# Fitting a minibinder to a MarR-type protein

A leucine on one helix of the target, an HTH marR-type domain-containing protein from Ralstonia, offered a greasy side chain to two helices of a 93-residue minibinder.

Target sequence: MCICTDKLQRMSQLPETPKCTALAVRQAARYVTQLYDRHLGEVGLTSSQFSVLVAIATAAAEPTMASVAEALVMDRTTLVRALQPMQRDGLLVQKAASRGRATALHLTPRGLALLKAAETHWRAAQQEIDDKFGAERASALREALFALTTT

Starting binder: SGLFARIAEAYEQRIERILEEKVSAEESADAIKEDLRLTGNKVLAKIAAAVEKEYGKGKVLIKKLYELLKLFKGENIDAYAMALNALLYAHAQ

Folding the sequences together gives this model.
């Protein structure tokens, strides 16, 4: 067996770096965030802002700072910073919750209208993933990732 | 459409919870009519005005508006969700 041939094969077949779950998820998150930001940027939203609007709009009970942060798997200070420009732009308001001392979040009519305008662009981002990855594989990927963050 | 169907469902649950509370909150029908006008849904604004004229204000108005809005749910789920949002937003004022 030729030693040169084995060495070249080893060098051309460097070990795959991404057997680490954390690295794989971080790389995927950066890629997907940039993809969604390109599409949602057409209506002036980031992927993060879109997610906040959806979390507030789809909550089954009165959404609070705590419940939205939990739904997004986001720490409280990160959510507070994300909300500042959205509140300034009139997309949502903060007020005392109907119970306890929590802060409740409500979409303004402008905020929901922006979410509606964003839906087409969000769907285009979903389609780009499906085109790159295959619709069935993309669905399986989403199922696996959501299972990771829920019990 | 799928997303706004989910939003409508969530808003229905939140409104129904408000209506089940023993202590009712009163809110101005004028605020609800203004919010619906700003969203561009003139039919719903006319419905709100008619209900106010016949049935009064506050929790009773929210209940009657909600009952009427459900009649139009099948026609346009997006407009339905937007009208429910206007009710919830006005209630929060």
């Amino acid at each position: 067996m030729c030693i040169c041939t084995d060495k070249l094969q080893r060098m051309s077949q460097l070990p795959e770096t991404p057997k680490c779950t954390a690295l794989a998820v971080r790389q995927a998150a950066r890629y997907v965030t940039q993809l969604y930001d390109r599409h949602l940027g057409e209506v002036g939203l980031t992927s993060s802002q879109f997610s906040v609007l959806v979390a507030i709009a789809t909550a089954a009970a009165e959404p609070t700072m705590a419940s939205v942060a939990e739904a997004l798997v986001m720490d409280r200070t990160t959510l507070v910073r994300a909300l500042q420009p959205m509140q300034r732009d009139g997309l949502l308001v903060q007020k005392a919750a109907s119970r306890g001392r929590a802060t409740a979040l409500h979409l303004t009519p402008r905020g929901l209208a922006l979410l509606k305008a964003a839906e087409t662009h969000w769907r285009a981002a979903q389609q780009e993933i499906d085109d790159k990855f295959g619709a069935e594989r993309a669905s399986a990927l989403r199922e696996a990732l959501f299972a990771l963050t829920t019990t | 459409s799928g997303l706004f169907a989910r939003i409508a469902e969530a808003y229905e649950q939140r409104i129904e919870r408000i209506l089940e509370e023993k202590v009712s909150a009163e809110e101005s029908a004028d605020a609800i009519k203004e919010d619906l006008r700003l969203t561009g849904n003139k039919v719903l604004a006319k419905i709100a005005a008619a209900v106010e004229k016949e049935y009064g204000k506050g929790k009773v108005l929210i209940k009657k508006l909600y009952e009427l809005l459900k009649l139009f749910k099948g026609e346009n789920i997006d407009a339905y969700a937007m009208a429910l949002n206007a009710l919830l937003y006005a209630h929060a004022q």

That leucine, Leu112, met binder Phe4 and Ile7 from helix 1, and Met82 and Asn85 from helix 5. Each candidate below made swaps in the current lead, the best binder up to that point. All structures and changes in binding were computed, not measured.

## 1. F4L, R14L, R17A

This candidate was predicted to bind far less tightly than the starting design. In helix 1, Phe4 had rested against target Leu112, Leu115 and Lys116, while Arg14 hydrogen-bonded to the target backbone at Ile56 and Ala59. Losing these may have outweighed any relief from removing Arg17's charge near target Arg99, but no reliable complex emerged to check.

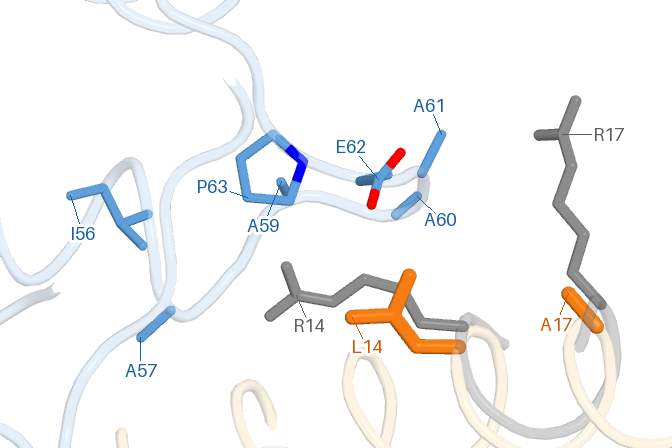
R14L and R17A beside target Ile56 and Ala59 to Pro63, with old side chains gray, new ones orange and target residues blue. These views use one predicted model apiece and draw its polar contacts as dashes; a bond that most other predictions lack is treated as absent in the text.

## 2. A81E, N85F

Once the binder acquired A81E and N85F, the modelled complex was far less stable. In helix 5, Ala81 had grazed target Leu112, and Asn85 had hydrogen-bonded to the backbone of target Leu107. Phenylalanine's side chain cannot make that bond, and glutamate suits a greasy neighbor poorly, though the new contacts were too uncertain to read.

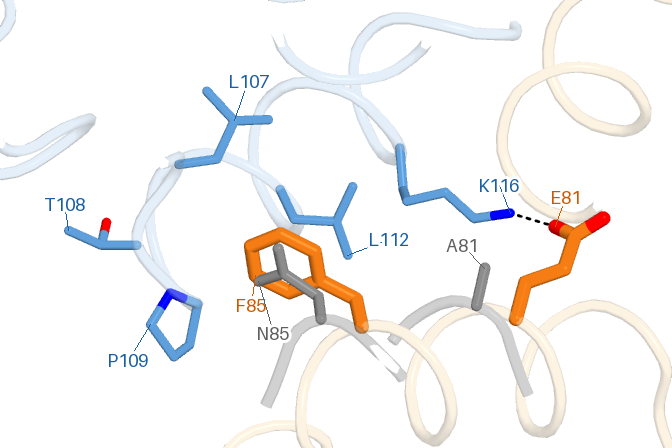
N85F and A81E near target Leu107, Leu112 and Lys116.

## 3. S1H, R17Q, Y89I

With these swaps in place, predicted binding was much weaker than for the current lead. Tyr89 in helix 5 had covered target Val93, Thr108 and Pro109, whereas isoleucine only skimmed that area, suggesting that a broad ring fitted better. Binder His1 and Gln17 made no lasting contact.

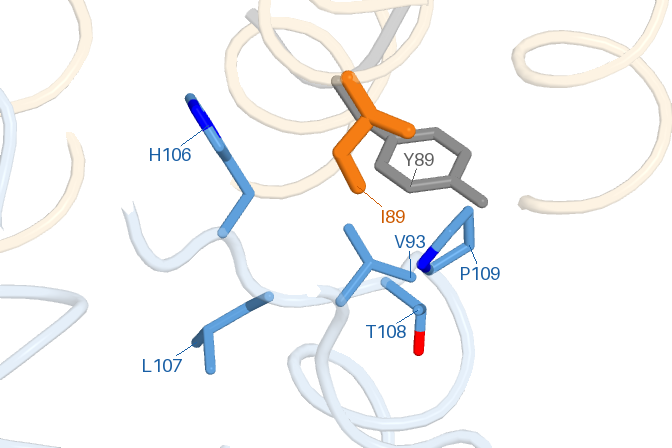
Y89I beside target Val93 and His106 to Pro109.

## 4. A10V, Q13R, Y89D

The prediction for this trio was that binding went sharply down. Binder Ala10 had sat against target Thr58, and Gln13 had brushed target Ala60. The candidate could not be placed reliably, but trading Tyr89's ring for a small charged group plausibly cost packing.

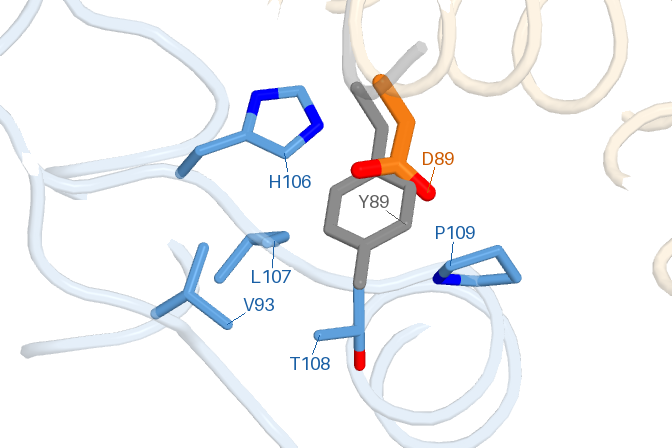
Y89D with target Val93, Thr108 and Pro109.

## 5. D35F, L88I

In this variant, predicted recognition of the target was better, and it became the current lead. Phe35 in helix 2 made no stable contact where aspartate had grazed target Pro109, and Ile88 in helix 5 newly brushed target His106. Elsewhere, binder Gln13 and Arg17 settled against target Ala60 and Ala61, respectively. The swapped residues' own contacts did not explain the gain.

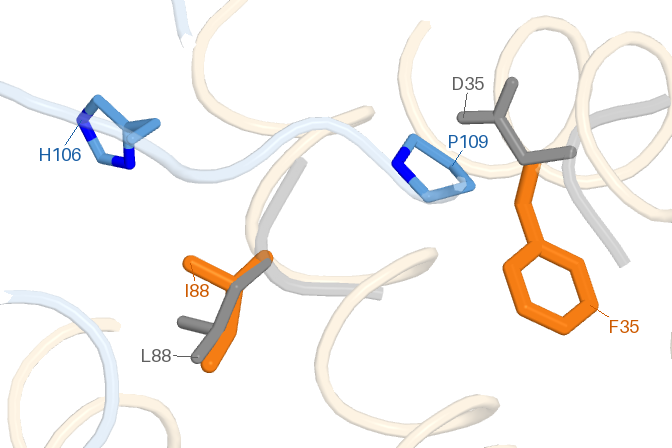
L88I and D35F with target His106 and Pro109.

## 6. L3F, R17Q, Y89I

This candidate was predicted to bind less tightly than the current lead. Leu3 had leaned on target Glu119, and phenylalanine also reached target Phe50, Leu115 and Trp122. Gln17 exchanged packing against target Ala61 for a hydrogen bond to Ala60's backbone. However, Ile89 kept only Thr108 of tyrosine's target partners, and binder Phe4 left Leu115, losses that may have outweighed the additions.

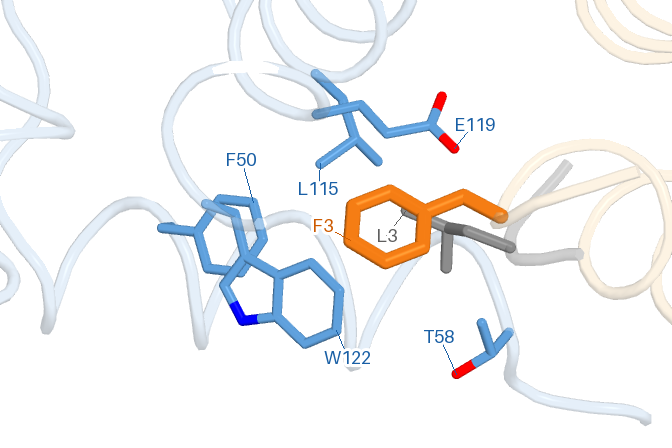
L3F among target Phe50, Leu115, Glu119 and Trp122.

## 7. L3V, F4Y, R14M

Given these helix 1 swaps, the complex was expected to be far less stable. No trustworthy arrangement emerged, so the cause stayed open. Valine shortened the side chain facing target Glu119, tyrosine added a hydroxyl to the ring facing the target's leucines, and methionine could not supply arginine's hydrogen bond to target Ile56.

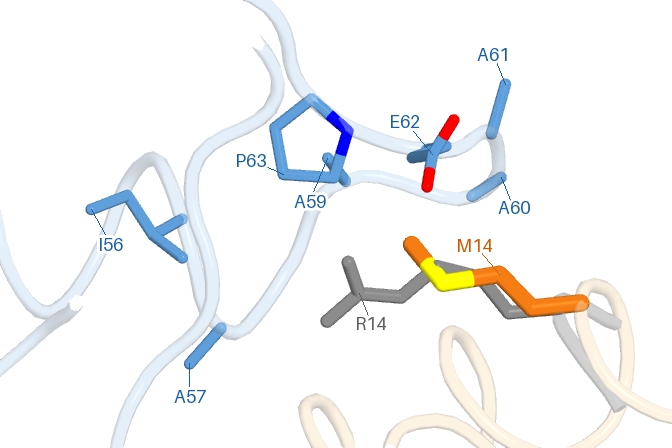
R14M laid onto the earlier design's pose, near target Ile56, Ala61 and Pro63.

## 8. G2E, A81E, Q93N

With these swaps, computed binding was much weaker. Glu81 formed a salt bridge with target Lys116, Asn93 made fuller contact with target Lys95, and position 2 stayed off the interface. Yet binder Ser1 and Leu3 lost target Glu119, and Phe4 lost target Leu112. A shift of helix 1 may have cost more than the charge pair returned.

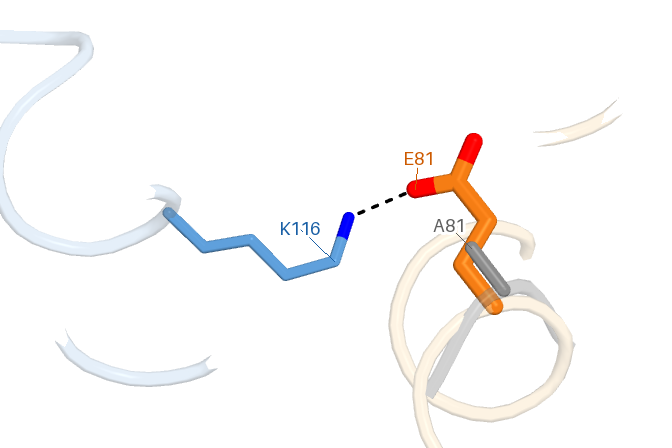
A81E beside target Lys116.

## 9. F4Y, R17Y

The computed call for this pair was that binding fell steeply. Tyr4 hydrogen-bonded to the target backbone at Leu112 and Lys116 but gave up phenylalanine's packing against Leu112 and Leu115. Tyr17 lost arginine's contact with target Ala61 and only grazed Arg99. Polar bonds seemed a poor exchange for nonpolar packing, although neither swap was tested alone.

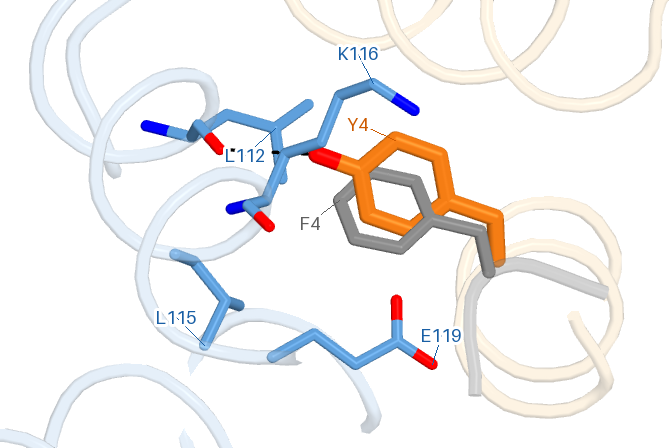
F4Y among target Leu112, Leu115, Lys116 and Glu119.

## 10. R14T, A92K

In this variant, modelled recognition was far poorer. Threonine, probably too short to reach, lost Arg14's hold on target Ile56 and the adjoining loop. In helix 5, Ala92 had nestled against target His106, while lysine merely skimmed target Lys95 and Ser98.

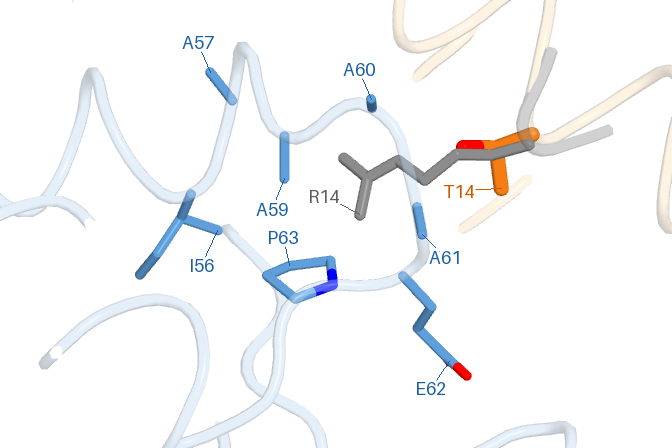
R14T near target Ile56 and Ala59 to Pro63.

## 11. L61S, M82F, I88L

This candidate was predicted to bind more tightly and became the current lead. Phe82 kept methionine's contacts with target Leu112 and Lys116 and added Ala113, so a broad, rigid ring plausibly covered that helix better. Binder Phe35 also reached target Pro109, and Arg14 gained a hydrogen bond to the backbone of target Ala57. Binder Ser61 and the restored Leu88 had no persistent target contact, but could have helped indirectly.

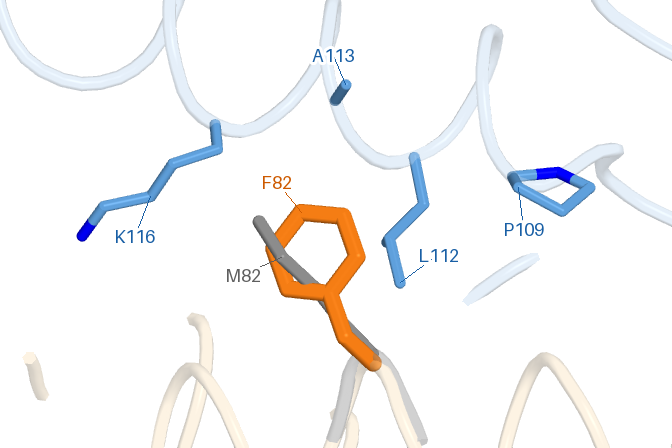
M82F with target Pro109, Leu112, Ala113 and Lys116.

## 12. R14I, F35M, Q93V

After these swaps, the modelled complex was about as stable as before, and the current lead stayed. Ile14 lost arginine's hydrogen bonds, retaining only target Ala61, while Val93 remained peripheral. Met35 kept target Pro109 and added Leu112, and binder Leu38 and Thr39 reached target Ala113. That extra packing may have compensated.

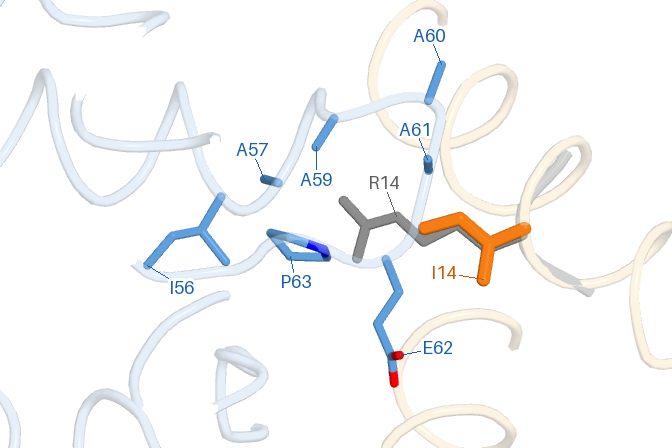
R14I near target Ile56, Ala57 and Ala61.

## 13. F72Y, G74E

With F72Y and G74E in place, predicted binding was about the same, and neither was kept. Both helix 4 positions lacked lasting target contacts before and after, which probably explained the indifference.

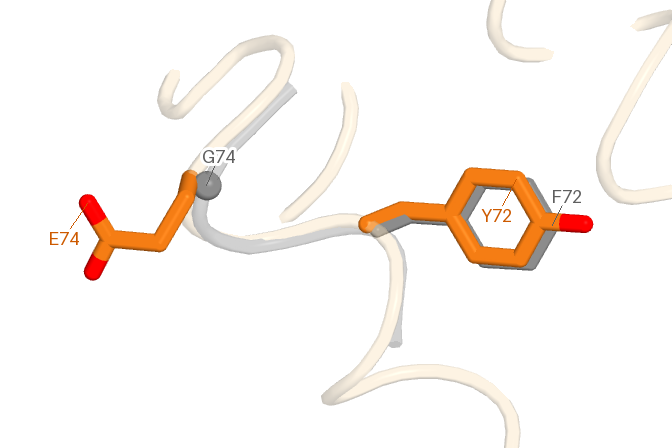
F72Y and G74E, with no target residue close enough to draw.

## 14. L3W, A10F, R17Y

The prediction here was that binding went down. Trp3 added target Phe50 and Trp122 to its Glu119 contact, and Phe10 extended from target Thr58 to Ala60. But Tyr17 lost target Ala61, and binder Asp78 stopped packing against target Lys116. The added bulk may have disturbed the existing fit.

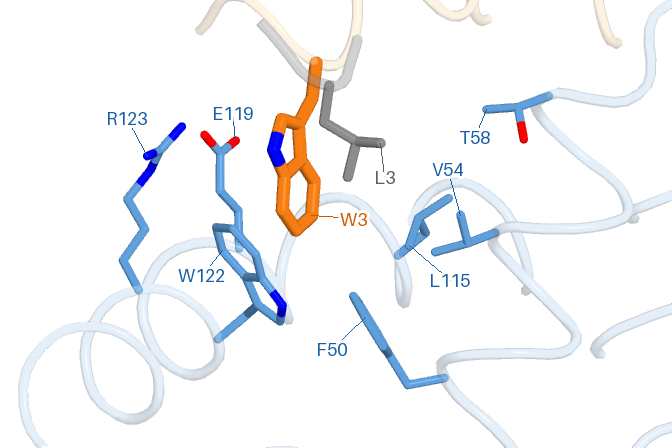
L3W among target Phe50, Glu119 and Trp122.

## 15. S1D, A10R, D78E

In this variant, computed recognition was poorer. Arg10 gained a hydrogen bond to the backbone of target Thr58, and Glu78 preserved the salt bridge with target Lys116. However, Asp1 lost serine's hydrogen bond to target Glu119, and the longer Glu78 approached that same acid, suggesting repulsion.

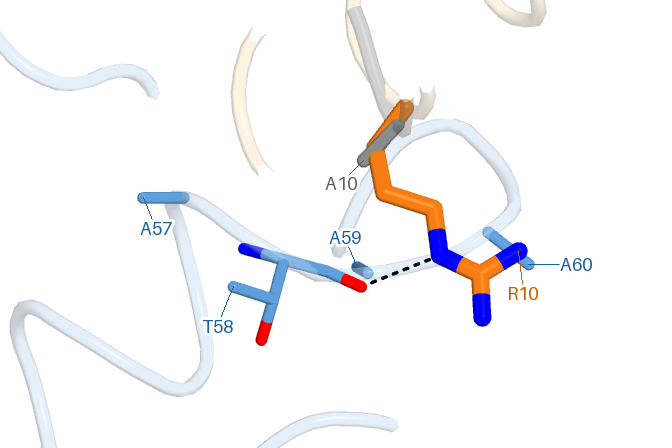
A10R beside target Ala57 to Ala60.

## 16. F4H, Y11E, L38I

This candidate was predicted to bind less tightly than the current lead. His4 hydrogen-bonded to target Glu119 but let go of Leu112 and Leu115, and Glu11 lost tyrosine's contact with target Ala57. Ile38 still met target Pro109. Again, polar replacements appeared to cost useful packing.

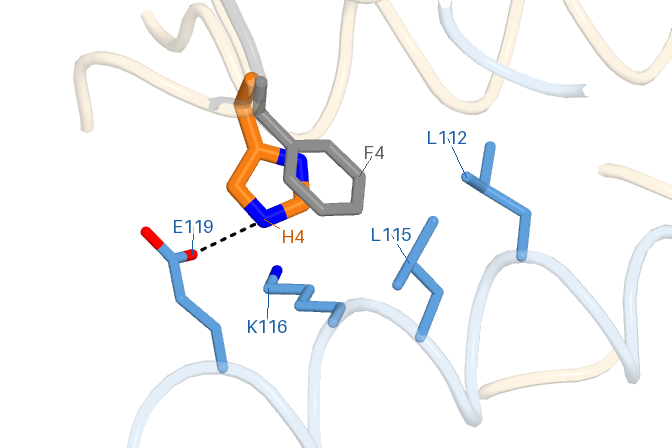
F4H among target Leu112, Leu115, Lys116 and Glu119.

## The resulting design

Candidate 11 was the best overall, with far better predicted binding than the start. It carried D35F, L61S and M82F, since L88I had been reversed.

Final binder: SGLFARIAEAYEQRIERILEEKVSAEESADAIKEFLRLTGNKVLAKIAAAVEKEYGKGKVSIKKLYELLKLFKGENIDAYAFALNALLYAHAQ

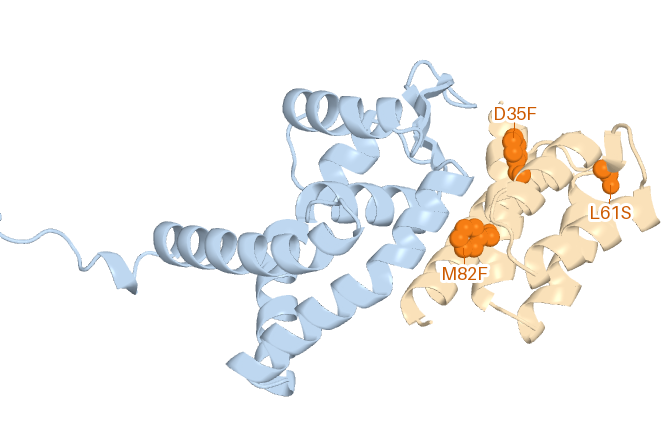
The final complex, with the target pale blue, the binder pale orange and side chains that differ from the start as orange spheres.

## What this target wants

The predictions favored nonpolar cover around target Leu112, supplied by binder Phe4 and Phe82, and hydrophobic side chains at binder positions 35 and 38 against target Pro109. They also favored a broad ring at binder position 89, spanning target Val93, Thr108 and Pro109.

Around that core, the preferred design paired Asp78 with target Lys116, Glu21 with target Arg99 and Ser1 with target Glu119, while Asn85 and Arg14 hydrogen-bonded to the target backbone. Arg14 was replaced without predicted loss only when packing grew elsewhere.

The predictions disfavored candidates with polar rings or leucine at binder position 4, smaller side chains at 89, larger ones at 10, or glutamate at 78 or 81. Rings at position 3 added contacts without yielding a better candidate. Because swaps always came in groups, each of these preferences remained an inference.